# Mutations in a nanobody against a Pseudomonas DUF6916 protein

The target is a DUF6916 domain-containing protein from Pseudomonas.

Target sequence: MTIESLLPLVGSCFVSQTSHGSMPLYLYSVEALDRRGLPEHFAAPLSLIFSGSTQQMMSQDNYLLEHAEIGSLKLFLVPVVAPGTAPRDSAHYYQALLS

Starting nanobody, numbered sequentially rather than by an antibody scheme: QVQLVESGGGLVQAGGSLRLSCAASGSISSIDSAGWYRQAPGKQRELVATIPPFGITNYADSVKGRFTISRDNAKNTVYLQMNSLKPEDTAVYYCRHYYVDSGTPKAYWGQGTQVTVSS

In silico complex, binder last:
Amino acid sequence: MTIESLLPLVGSCFVSQTSHGSMPLYLYSVEALDRRGLPEHFAAPLSLIFSGSTQQMMSQDNYLLEHAEIGSLKLFLVPVVAPGTAPRDSAHYYQALLS
Amino acid sequence: QVQLVESGGGLVQAGGSLRLSCAASGSISSIDSAGWYRQAPGKQRELVATIPPFGITNYADSVKGRFTISRDNAKNTVYLQMNSLKPEDTAVYYCRHYYVDSGTPKAYWGQGTQVTVSS
């Protein structure tokens, strides 16, 4: 997946399946990371940040996500601190890296 | 079933303002993420703004400070206030709603509304 195909999906919903039921996540941002240390022919890794409900916390793990346009996607999600501009305690945030 | 109807498009002079509306009809029981997209002739559809159910709204760099997305959940309606319009803003504007139906993500497009900005 490319940054050009993901940027239009900012704000869209990815549904994670958990042991406590389905959990919606919303794509907050997509950013290409620094290519430092990568061979010239490799694309820069992508950082995806998702927001989720404060009602549940998702631990660091691999999750199967469903999206209306993409279909099924398996992502390794890591809980991260809220972005500096986010309202305090308004959401839990998670990062996935794509290469 | 859900149907999206855009309105508020039209012809306006550069520097002017328009307010787009996107009303959702049908069975929508929850607050979902919504957005506005635009497509100019000969170009690919691009994201303009999104408003999630929680968290921060997002804007394309080209519209920041000029456009404002908002929503009225009681009416299931999303708005795009467009100020300081430029000829480059000329496009068909589409609204999009994301909706979770019993754990299944759904997405709907509107039919589009034309915005034309003359110099």
């Amino acid at each position: 997946m490319t940054i050009e195909s993901l940027l239009p999906l900012v704000g869209s919903c990815f549904v994670s399946q958990t042991s406590h039921g389905s959990m919606p996540l919303y794509l907050y941002s997509v950013e290409a990371l620094d290519r430092r240390g990568l061979p010239e022919h490799f694309a820069a890794p992508l950082s995806l940040i998702f927001s989720g409900s404060t009602q549940q916390m998702m631990s660091q793990d691999n999750y199967l996500l469903e999206h209306a346009e993409i279909g099924s996607l398996k992502l390794f999600l890591v809980p991260v601190v809220a972005p500096g501009t986010a309202p305090r305690d308004s959401a839990h945030y998670y990062q996935a890296l794509l290469s | 079933q859900v149907q999206l109807v855009e309105s508020g498009g039209g012809l306006v002079q550069a520097g002017g303002s328009l307010r787009l509306s996107c009303a959702a009809s049908g069975s929508i029981s929850s607050i979902d993420s919504a957005g506005w997209y635009r497509q100019a002739p000969g170009k690919q559809r691009e994201l303009v703004a999104t408003i999630p159910p929680f968290g921060i709204t997002n804007y394309a760099d080209s519209v920041k400070g000029r456009f404002t997305i908002s929503r009225d959940n009681a009416k299931n309606t999303v708005y795009l206030q467009m100020n300081s319009l430029k000829p480059e803003d000329t496009a068909v504007y589409y609204c999009r709603h994301y909706y979770v139906d019993s754990g299944t993500p759904k997405a709907y497009w509107g039919q589009g509304t034309q915005v034309t900005v003359s110099s």

All structures and changes in binding described here are computed predictions, not measurements.

## F54Y

Binder Phe54, in CDR2, rests against target Tyr26, Ser51, Gly52 and Ala91. With tyrosine in its place, predicted affinity is essentially unchanged, so the starting design remains the reference, the best design so far. Tyr54 hydrogen-bonds to the backbone of target Pro24 and Ser53 and contacts Tyr26, Gly52 and Ser53. The new bonds may only offset the packing lost at Ser51 and Ala91.

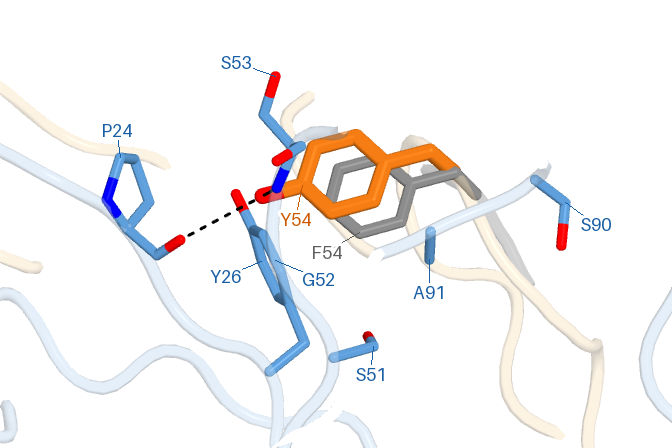
F54Y, with the old side chain in gray, the new one in orange and target residues, including Pro24, Tyr26 and Ser53, in blue. Dashes in these pictures mark polar contacts in a single prediction; the text follows the consensus of the predictions, so the two can differ.

## Y98W

In CDR3, binder Tyr98 touches target Ser12. The modelled interaction gets stronger with tryptophan, and this candidate becomes the reference. Trp98 keeps that contact and also reaches target Leu9, His67 and Glu69, probably because its larger ring spans surface that tyrosine leaves uncovered.

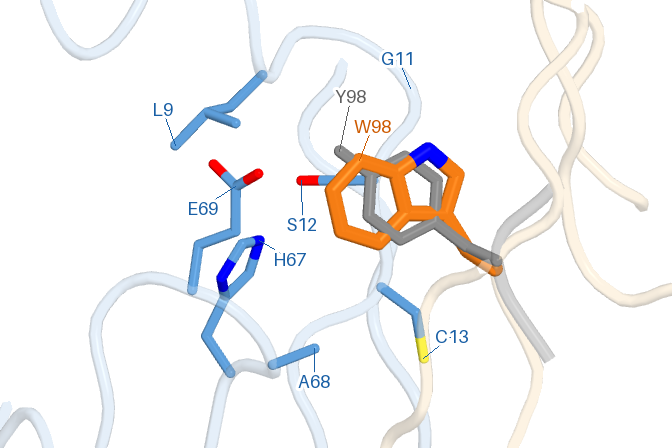
Y98W beside target Leu9, Ser12, His67 and Glu69.

## P53G

Binder Pro53, in CDR2, lies against target Tyr26. Replacing it with glycine is expected to help, and the mutation is carried forward. Gly53 only grazes that tyrosine, but binder Asp32 now hydrogen-bonds to it, and binder Phe54 trades packing against target Ser51 for a backbone hydrogen bond. Removing the rigid proline may let the loop settle more favorably.

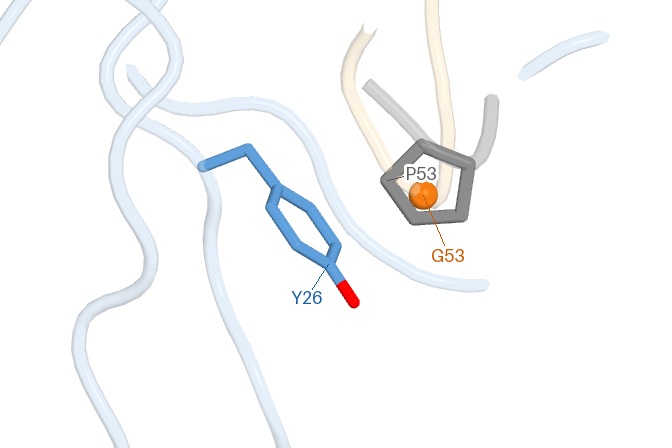
P53G next to target Tyr26.

## T50N

Asparagine replaces binder Thr50, a CDR2 residue in contact with target Gly11. Computed binding goes down, and threonine stays. Asn50 still meets Gly11, but hydrogen bonds disappear between binder Asp32 and target Tyr26 and between binder Asn58 and the backbone of target Tyr28. Threonine's compact, branched shape may help align the surrounding interface.

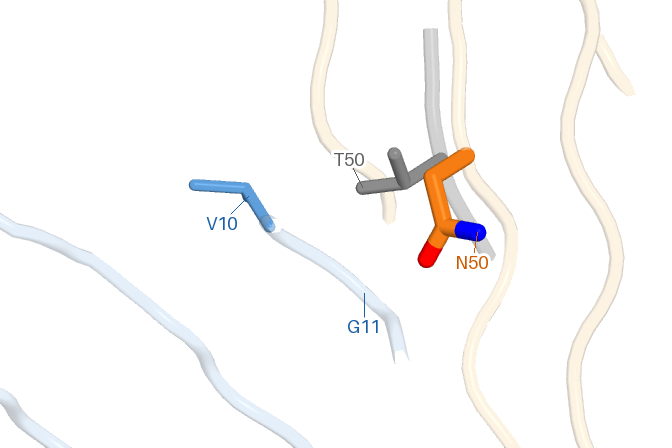
T50N with target Val10 and Gly11.

## D32Q/P52K/P105L

This candidate alters every CDR. Binder Asp32 and Pro52 both contact target Tyr26, the aspartate with a hydrogen bond, while binder Pro105 sits against target Val15, Glu66 and His67. Predicted affinity is much lower, and the reference stands. The nanobody cannot be placed reliably on the target, so contacts offer no explanation and no single mutation can be blamed.

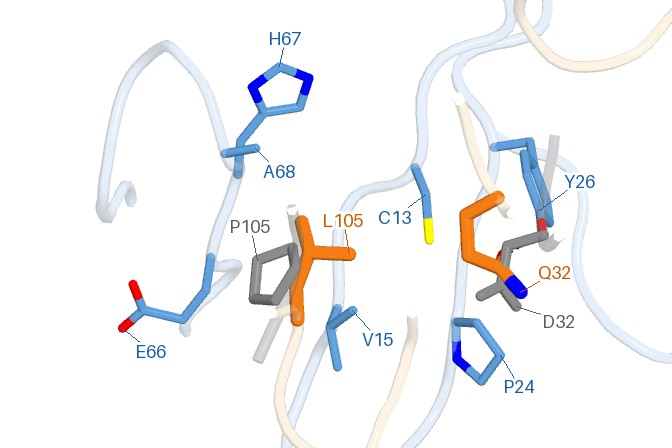
P105L and D32Q, with target residues including Val15, Tyr26, Glu66 and His67.

## S33A

Binder Ser33, in CDR1, hydrogen-bonds to the backbone of target Gly11 and touches Tyr26. Alanine weakens the modelled interaction, and the candidate is set aside. Ala33 retains the tyrosine contact but has no hydroxyl to bond with, the likely source of the loss. The hydrogen bonds from binder Asp32 to target Tyr26 and binder Asn58 to target Tyr28 also go.

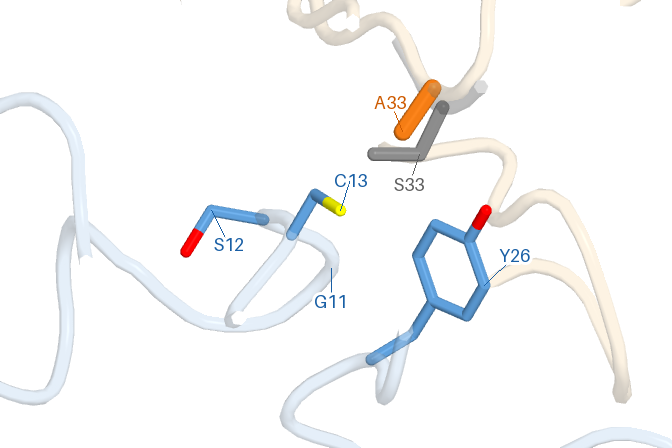
S33A near target Gly11, Ser12 and Tyr26.

## G55I

Binder Gly55, in CDR2, only skims target Ser51, Ser90, Ala91 and Tyr93. With isoleucine here, computed binding drops sharply, so glycine is retained. Ile55 packs against target Tyr28 and Ser51, but binder Asp32 loses its hold on target Tyr26, and binder Phe54 its backbone bond to Ser51. A bulky side chain plausibly disturbs a loop shape that glycine allows.

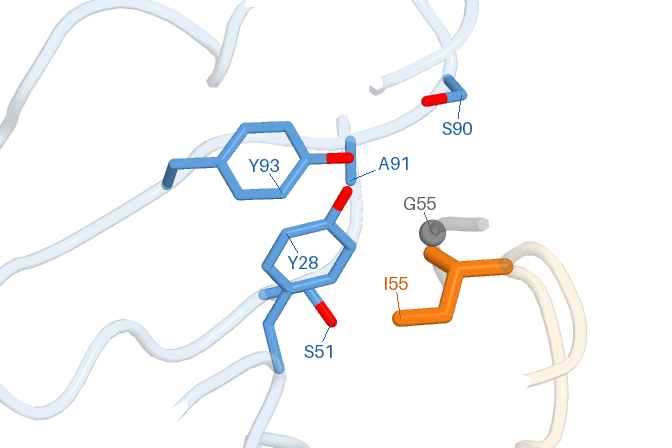
G55I among target Tyr28, Ser51, Ala91 and Tyr93.

## S33A/F54I/N58Y

In the reference, binder Ser33 bonds to target Gly11 and touches Tyr26. Binder Phe54 covers target Tyr26, Gly52 and Ser53, and binder Asn58, also in CDR2, contacts target Val10 and bonds to the Tyr28 backbone. Predicted affinity is higher with the three mutations together, and all enter the reference.

Ala33 and Tyr58 keep the packing but not the hydrogen bonds, while Ile54 adds target Ala91 and preserves the backbone bond to Ser51. Binder Asp32 leaves target Tyr26. In exchange, binder Leu47 meets target Pro8, binder Pro52 meets target Gly11, and binder Thr50 bonds to the backbone of target Val10. Closer seating along this stretch may outweigh the losses, though this candidate cannot show which mutation is responsible.

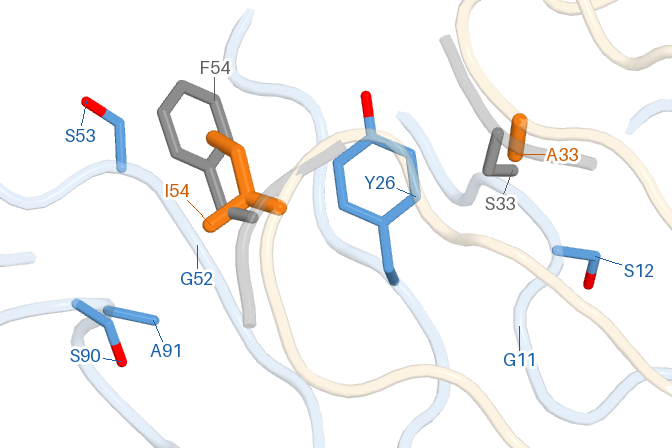
F54I and S33A with target Gly11, Tyr26, Gly52, Ser53 and Ala91.

## G55L

Leucine replaces binder Gly55, which now lightly brushes target Ser51 and Tyr93. The mutation is expected to hurt and is not kept. Leu55 finds no stable partner, and binder Ile54 touches Ser51 but loses its backbone bond there. Binder Thr50 and Pro52 also lose packing against target Val10 and Gly11, respectively. As with isoleucine, added bulk seems to displace CDR2.

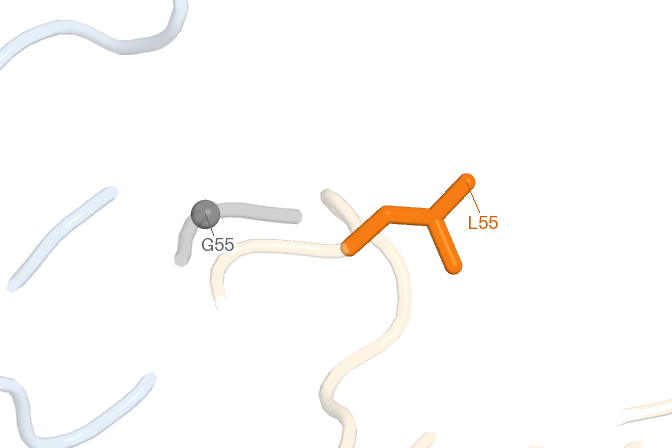
G55L, with the old binder laid onto the new pose and no target residue close enough to draw.

## T50Y/R96Y/P105A

Binder Thr50 sits against target Val10 and Gly11, bonding to the Val10 backbone. In CDR3, Arg96 forms a salt bridge with target Glu69, and Pro105 contacts target Val15, Glu66 and His67. Mutating all three makes the modelled interaction far weaker, and the reference is unchanged. No dependable pose emerges. Crowding at position 50 and loss of the charge pair are plausible causes, but the effects cannot be separated.

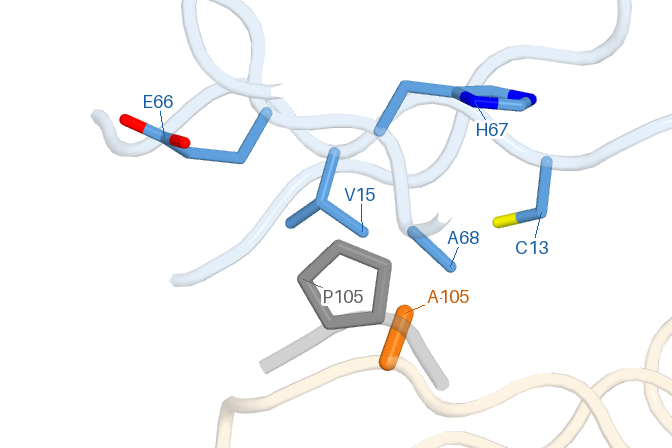
P105A, with the variant laid onto the earlier design's pose, near target Val15, Glu66 and His67.

## P52I

Binder Pro52, in CDR2, contacts target Gly11 and Tyr26. Predicted affinity is lower with isoleucine, so proline stays. Ile52 touches the same residues, and binder Ile56 and Arg96 gain packing. However, binder Thr50 loses its bond to target Val10, and binder Ile54 loses both target Tyr26 and its bond to Ser51. Proline may hold the loop in the shape these neighbors need.

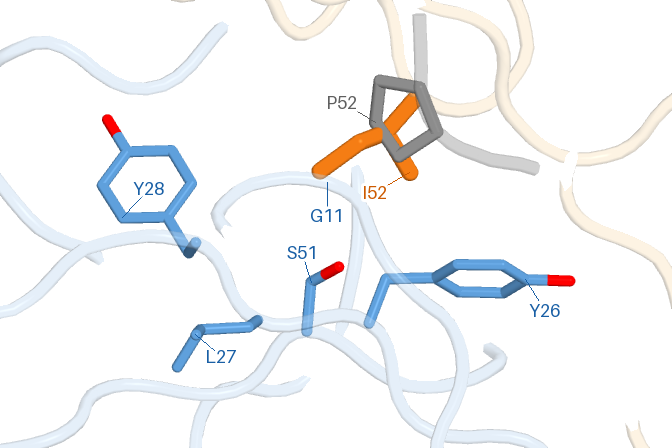
P52I with target Gly11, Tyr26, Tyr28 and Ser51.

## K106N

Binder Lys106, in CDR3, makes only glancing contact with target Ala68. Computed binding holds about level with asparagine, and the reference keeps lysine. Asn106 is just as peripheral, suggesting that neither side chain contributes much.

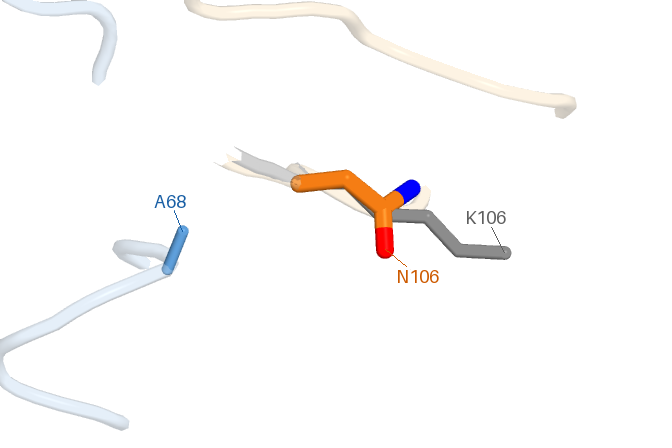
K106N beside target Ala68.

## P105N

Asparagine replaces binder Pro105, whose ring lies against target Val15, Glu66 and His67. The modelled interaction gets weaker, and the mutation is dropped. Asn105 contacts target Cys13 and Val15 and bonds to the Ala68 backbone, while binder Asp32, Ala33 and Arg96 gain packing. These additions apparently fail to make up for proline's rigidity or its fit against Glu66 and His67.

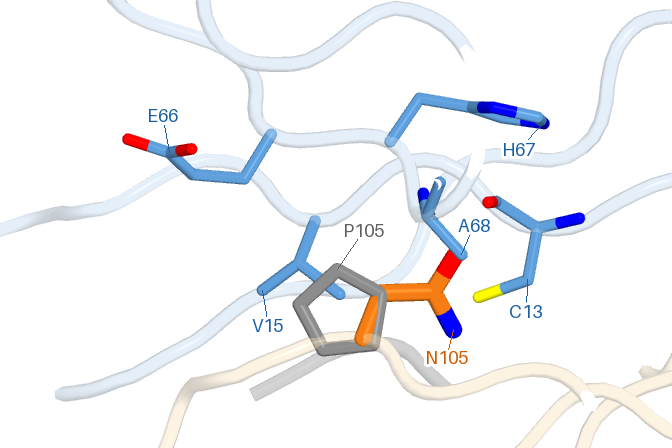
P105N among target Cys13, Val15, Glu66, His67 and Ala68.

## A33S/G53K/Y58K

Binder Ala33 rests on target Tyr26, which binder Gly53 hardly reaches, and binder Tyr58 contacts target Val10. The combined mutations leave predicted affinity about the same, and none is adopted. Ser33 regains its bond to target Gly11, Lys53 lies along target Tyr26, and Lys58 both touches target Tyr28 and bonds to its backbone. Binder Asp32 bonds to Tyr26 again, while binder Pro52 leaves Gly11. Gains and losses may cancel, so the individual mutations need not be neutral.

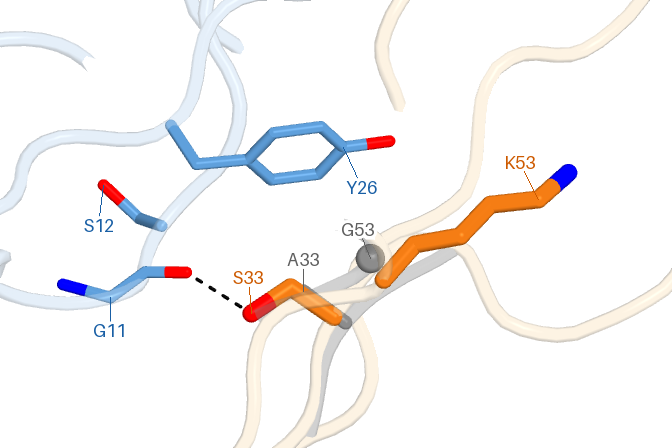
A33S and G53K near target Gly11, Ser12 and Tyr26.

## Y58N

Binder Tyr58, which leans on target Val10, reverts to asparagine. Computed binding goes down, and tyrosine is retained. This isolates a contribution from Tyr58 in the presence of binder Ala33 and Ile54. Asn58 still touches Val10, and binder Ile56 gains target Pro87, so the contacts do not explain the decline. The aromatic ring may simply cover the valine better.

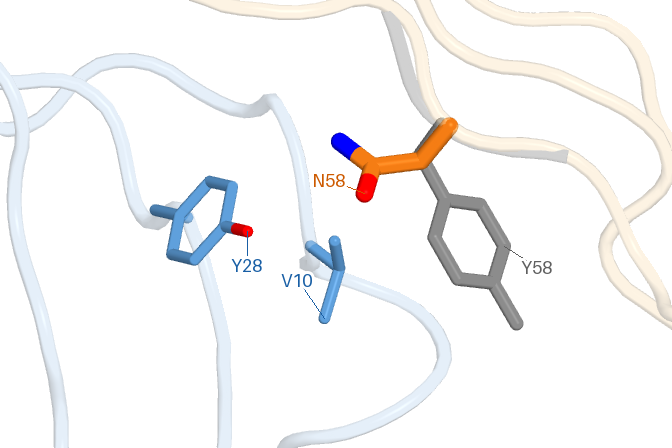
Y58N with target Val10 and Tyr28.

## A33Q

Glutamine replaces binder Ala33, which abuts target Tyr26. The mutation is expected to hurt severely and is discarded. The predicted complex is too uncertain to assign contacts. Since serine and alanine both fit here, glutamine is probably too long for the space.

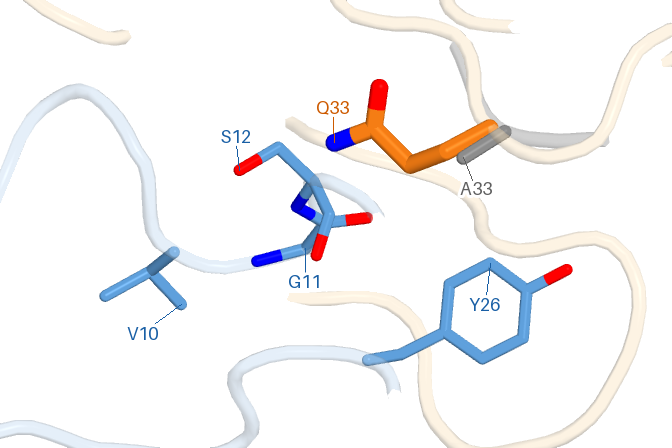
A33Q near target Val10, Gly11, Ser12 and Tyr26.

## Y58S/W98S/G103T

Binder Tyr58 contacts target Val10, binder Trp98 spans target Leu9, Ser12, His67 and Ala68, and the backbone of Gly103, in CDR3, bonds to target Gln17. With all three mutated, predicted affinity is far lower, and the reference stands. Ser58 and Ser98 merely graze target Tyr28 and Cys13, respectively, whereas Thr103 keeps its bond and adds target Ser22. Binder Tyr37 shifts its hydrogen bond from target Pro8 to Val10, and binder Leu47 and Thr50 lose interactions along that stretch. Removal of the aromatic rings is the likeliest cause, although no mutation is isolated.

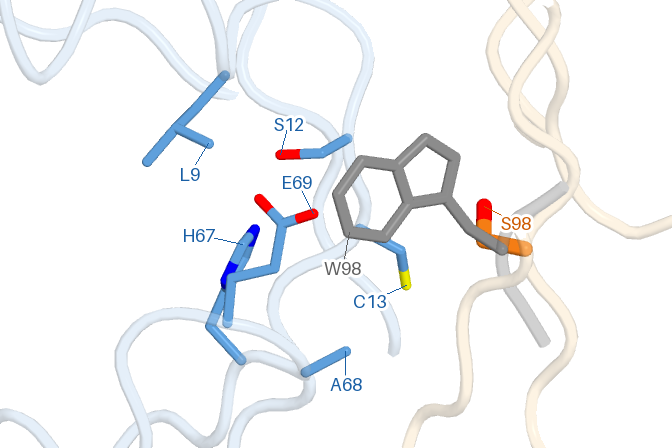
W98S with target Leu9, Ser12, Cys13, His67 and Ala68.

## P105L

Binder Pro105, seated against target Val15, Glu66 and His67, becomes leucine, this time alone. The modelled interaction gets weaker, and proline remains. Leu105 exchanges target Glu66 for Cys13, and binder Asp32, Ala33 and Trp98 gain contacts. Because polar and hydrophobic replacements both fall short, proline's backbone constraint or its fit at Glu66 probably matters more than added contact.

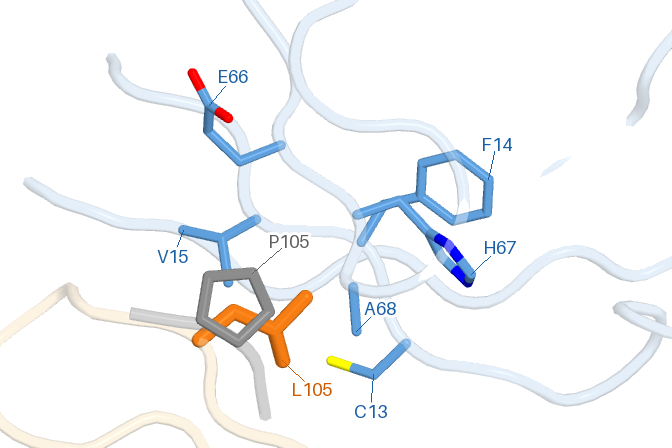
P105L among target Cys13, Val15, Glu66 and His67.

## S33A/P53G/F54I/N58Y/Y98W

The best design overall carries these five mutations. Its predicted affinity is much higher than that of the starting nanobody, and its interface is modelled with confidence.

Final sequence: QVQLVESGGGLVQAGGSLRLSCAASGSISSIDAAGWYRQAPGKQRELVATIPGIGITYYADSVKGRFTISRDNAKNTVYLQMNSLKPEDTAVYYCRHWYVDSGTPKAYWGQGTQVTVSS

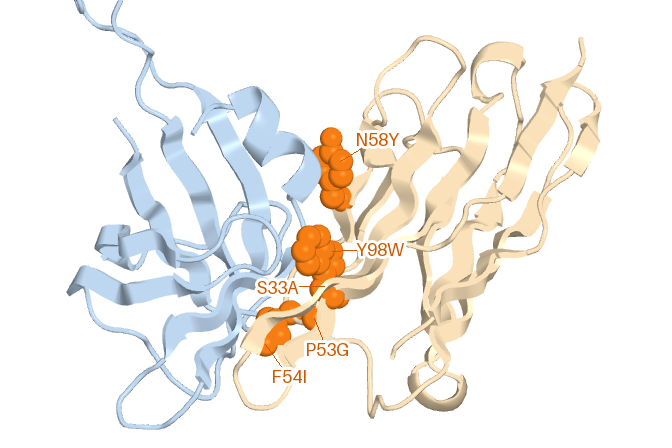
The final complex, with the target in pale blue, the binder in pale orange and side chains that differ from the start as orange spheres.

The predictions favor a binder with large aromatic side chains at two positions: Trp98 across target Leu9, Ser12, His67 and Ala68, and Tyr58 on target Val10. Binder Tyr37, Leu47 and a compact Thr50 hold the target stretch from Pro8 to Gly11, partly through hydrogen bonds to its backbone. In CDR3, Pro105 is preferred against target Val15, Glu66 and His67. Binder Arg96 pairs with target Glu69, although its contribution is not tested alone.

Around target Tyr26, the predictions favor a small residue at binder position 33, where serine does better as a single change but alanine works alongside Ile54 and Tyr58. CDR2 fares best with Pro52, glycine rather than proline at 53, a hydrophobic or aromatic residue at 54, and Gly55. The changes to avoid are bulk at 33 or 55, replacement of Thr50, Pro52 or Pro105, and smaller residues at 58 and 98. Extra contacts are not expected to help when they appear to come at the cost of loop shape.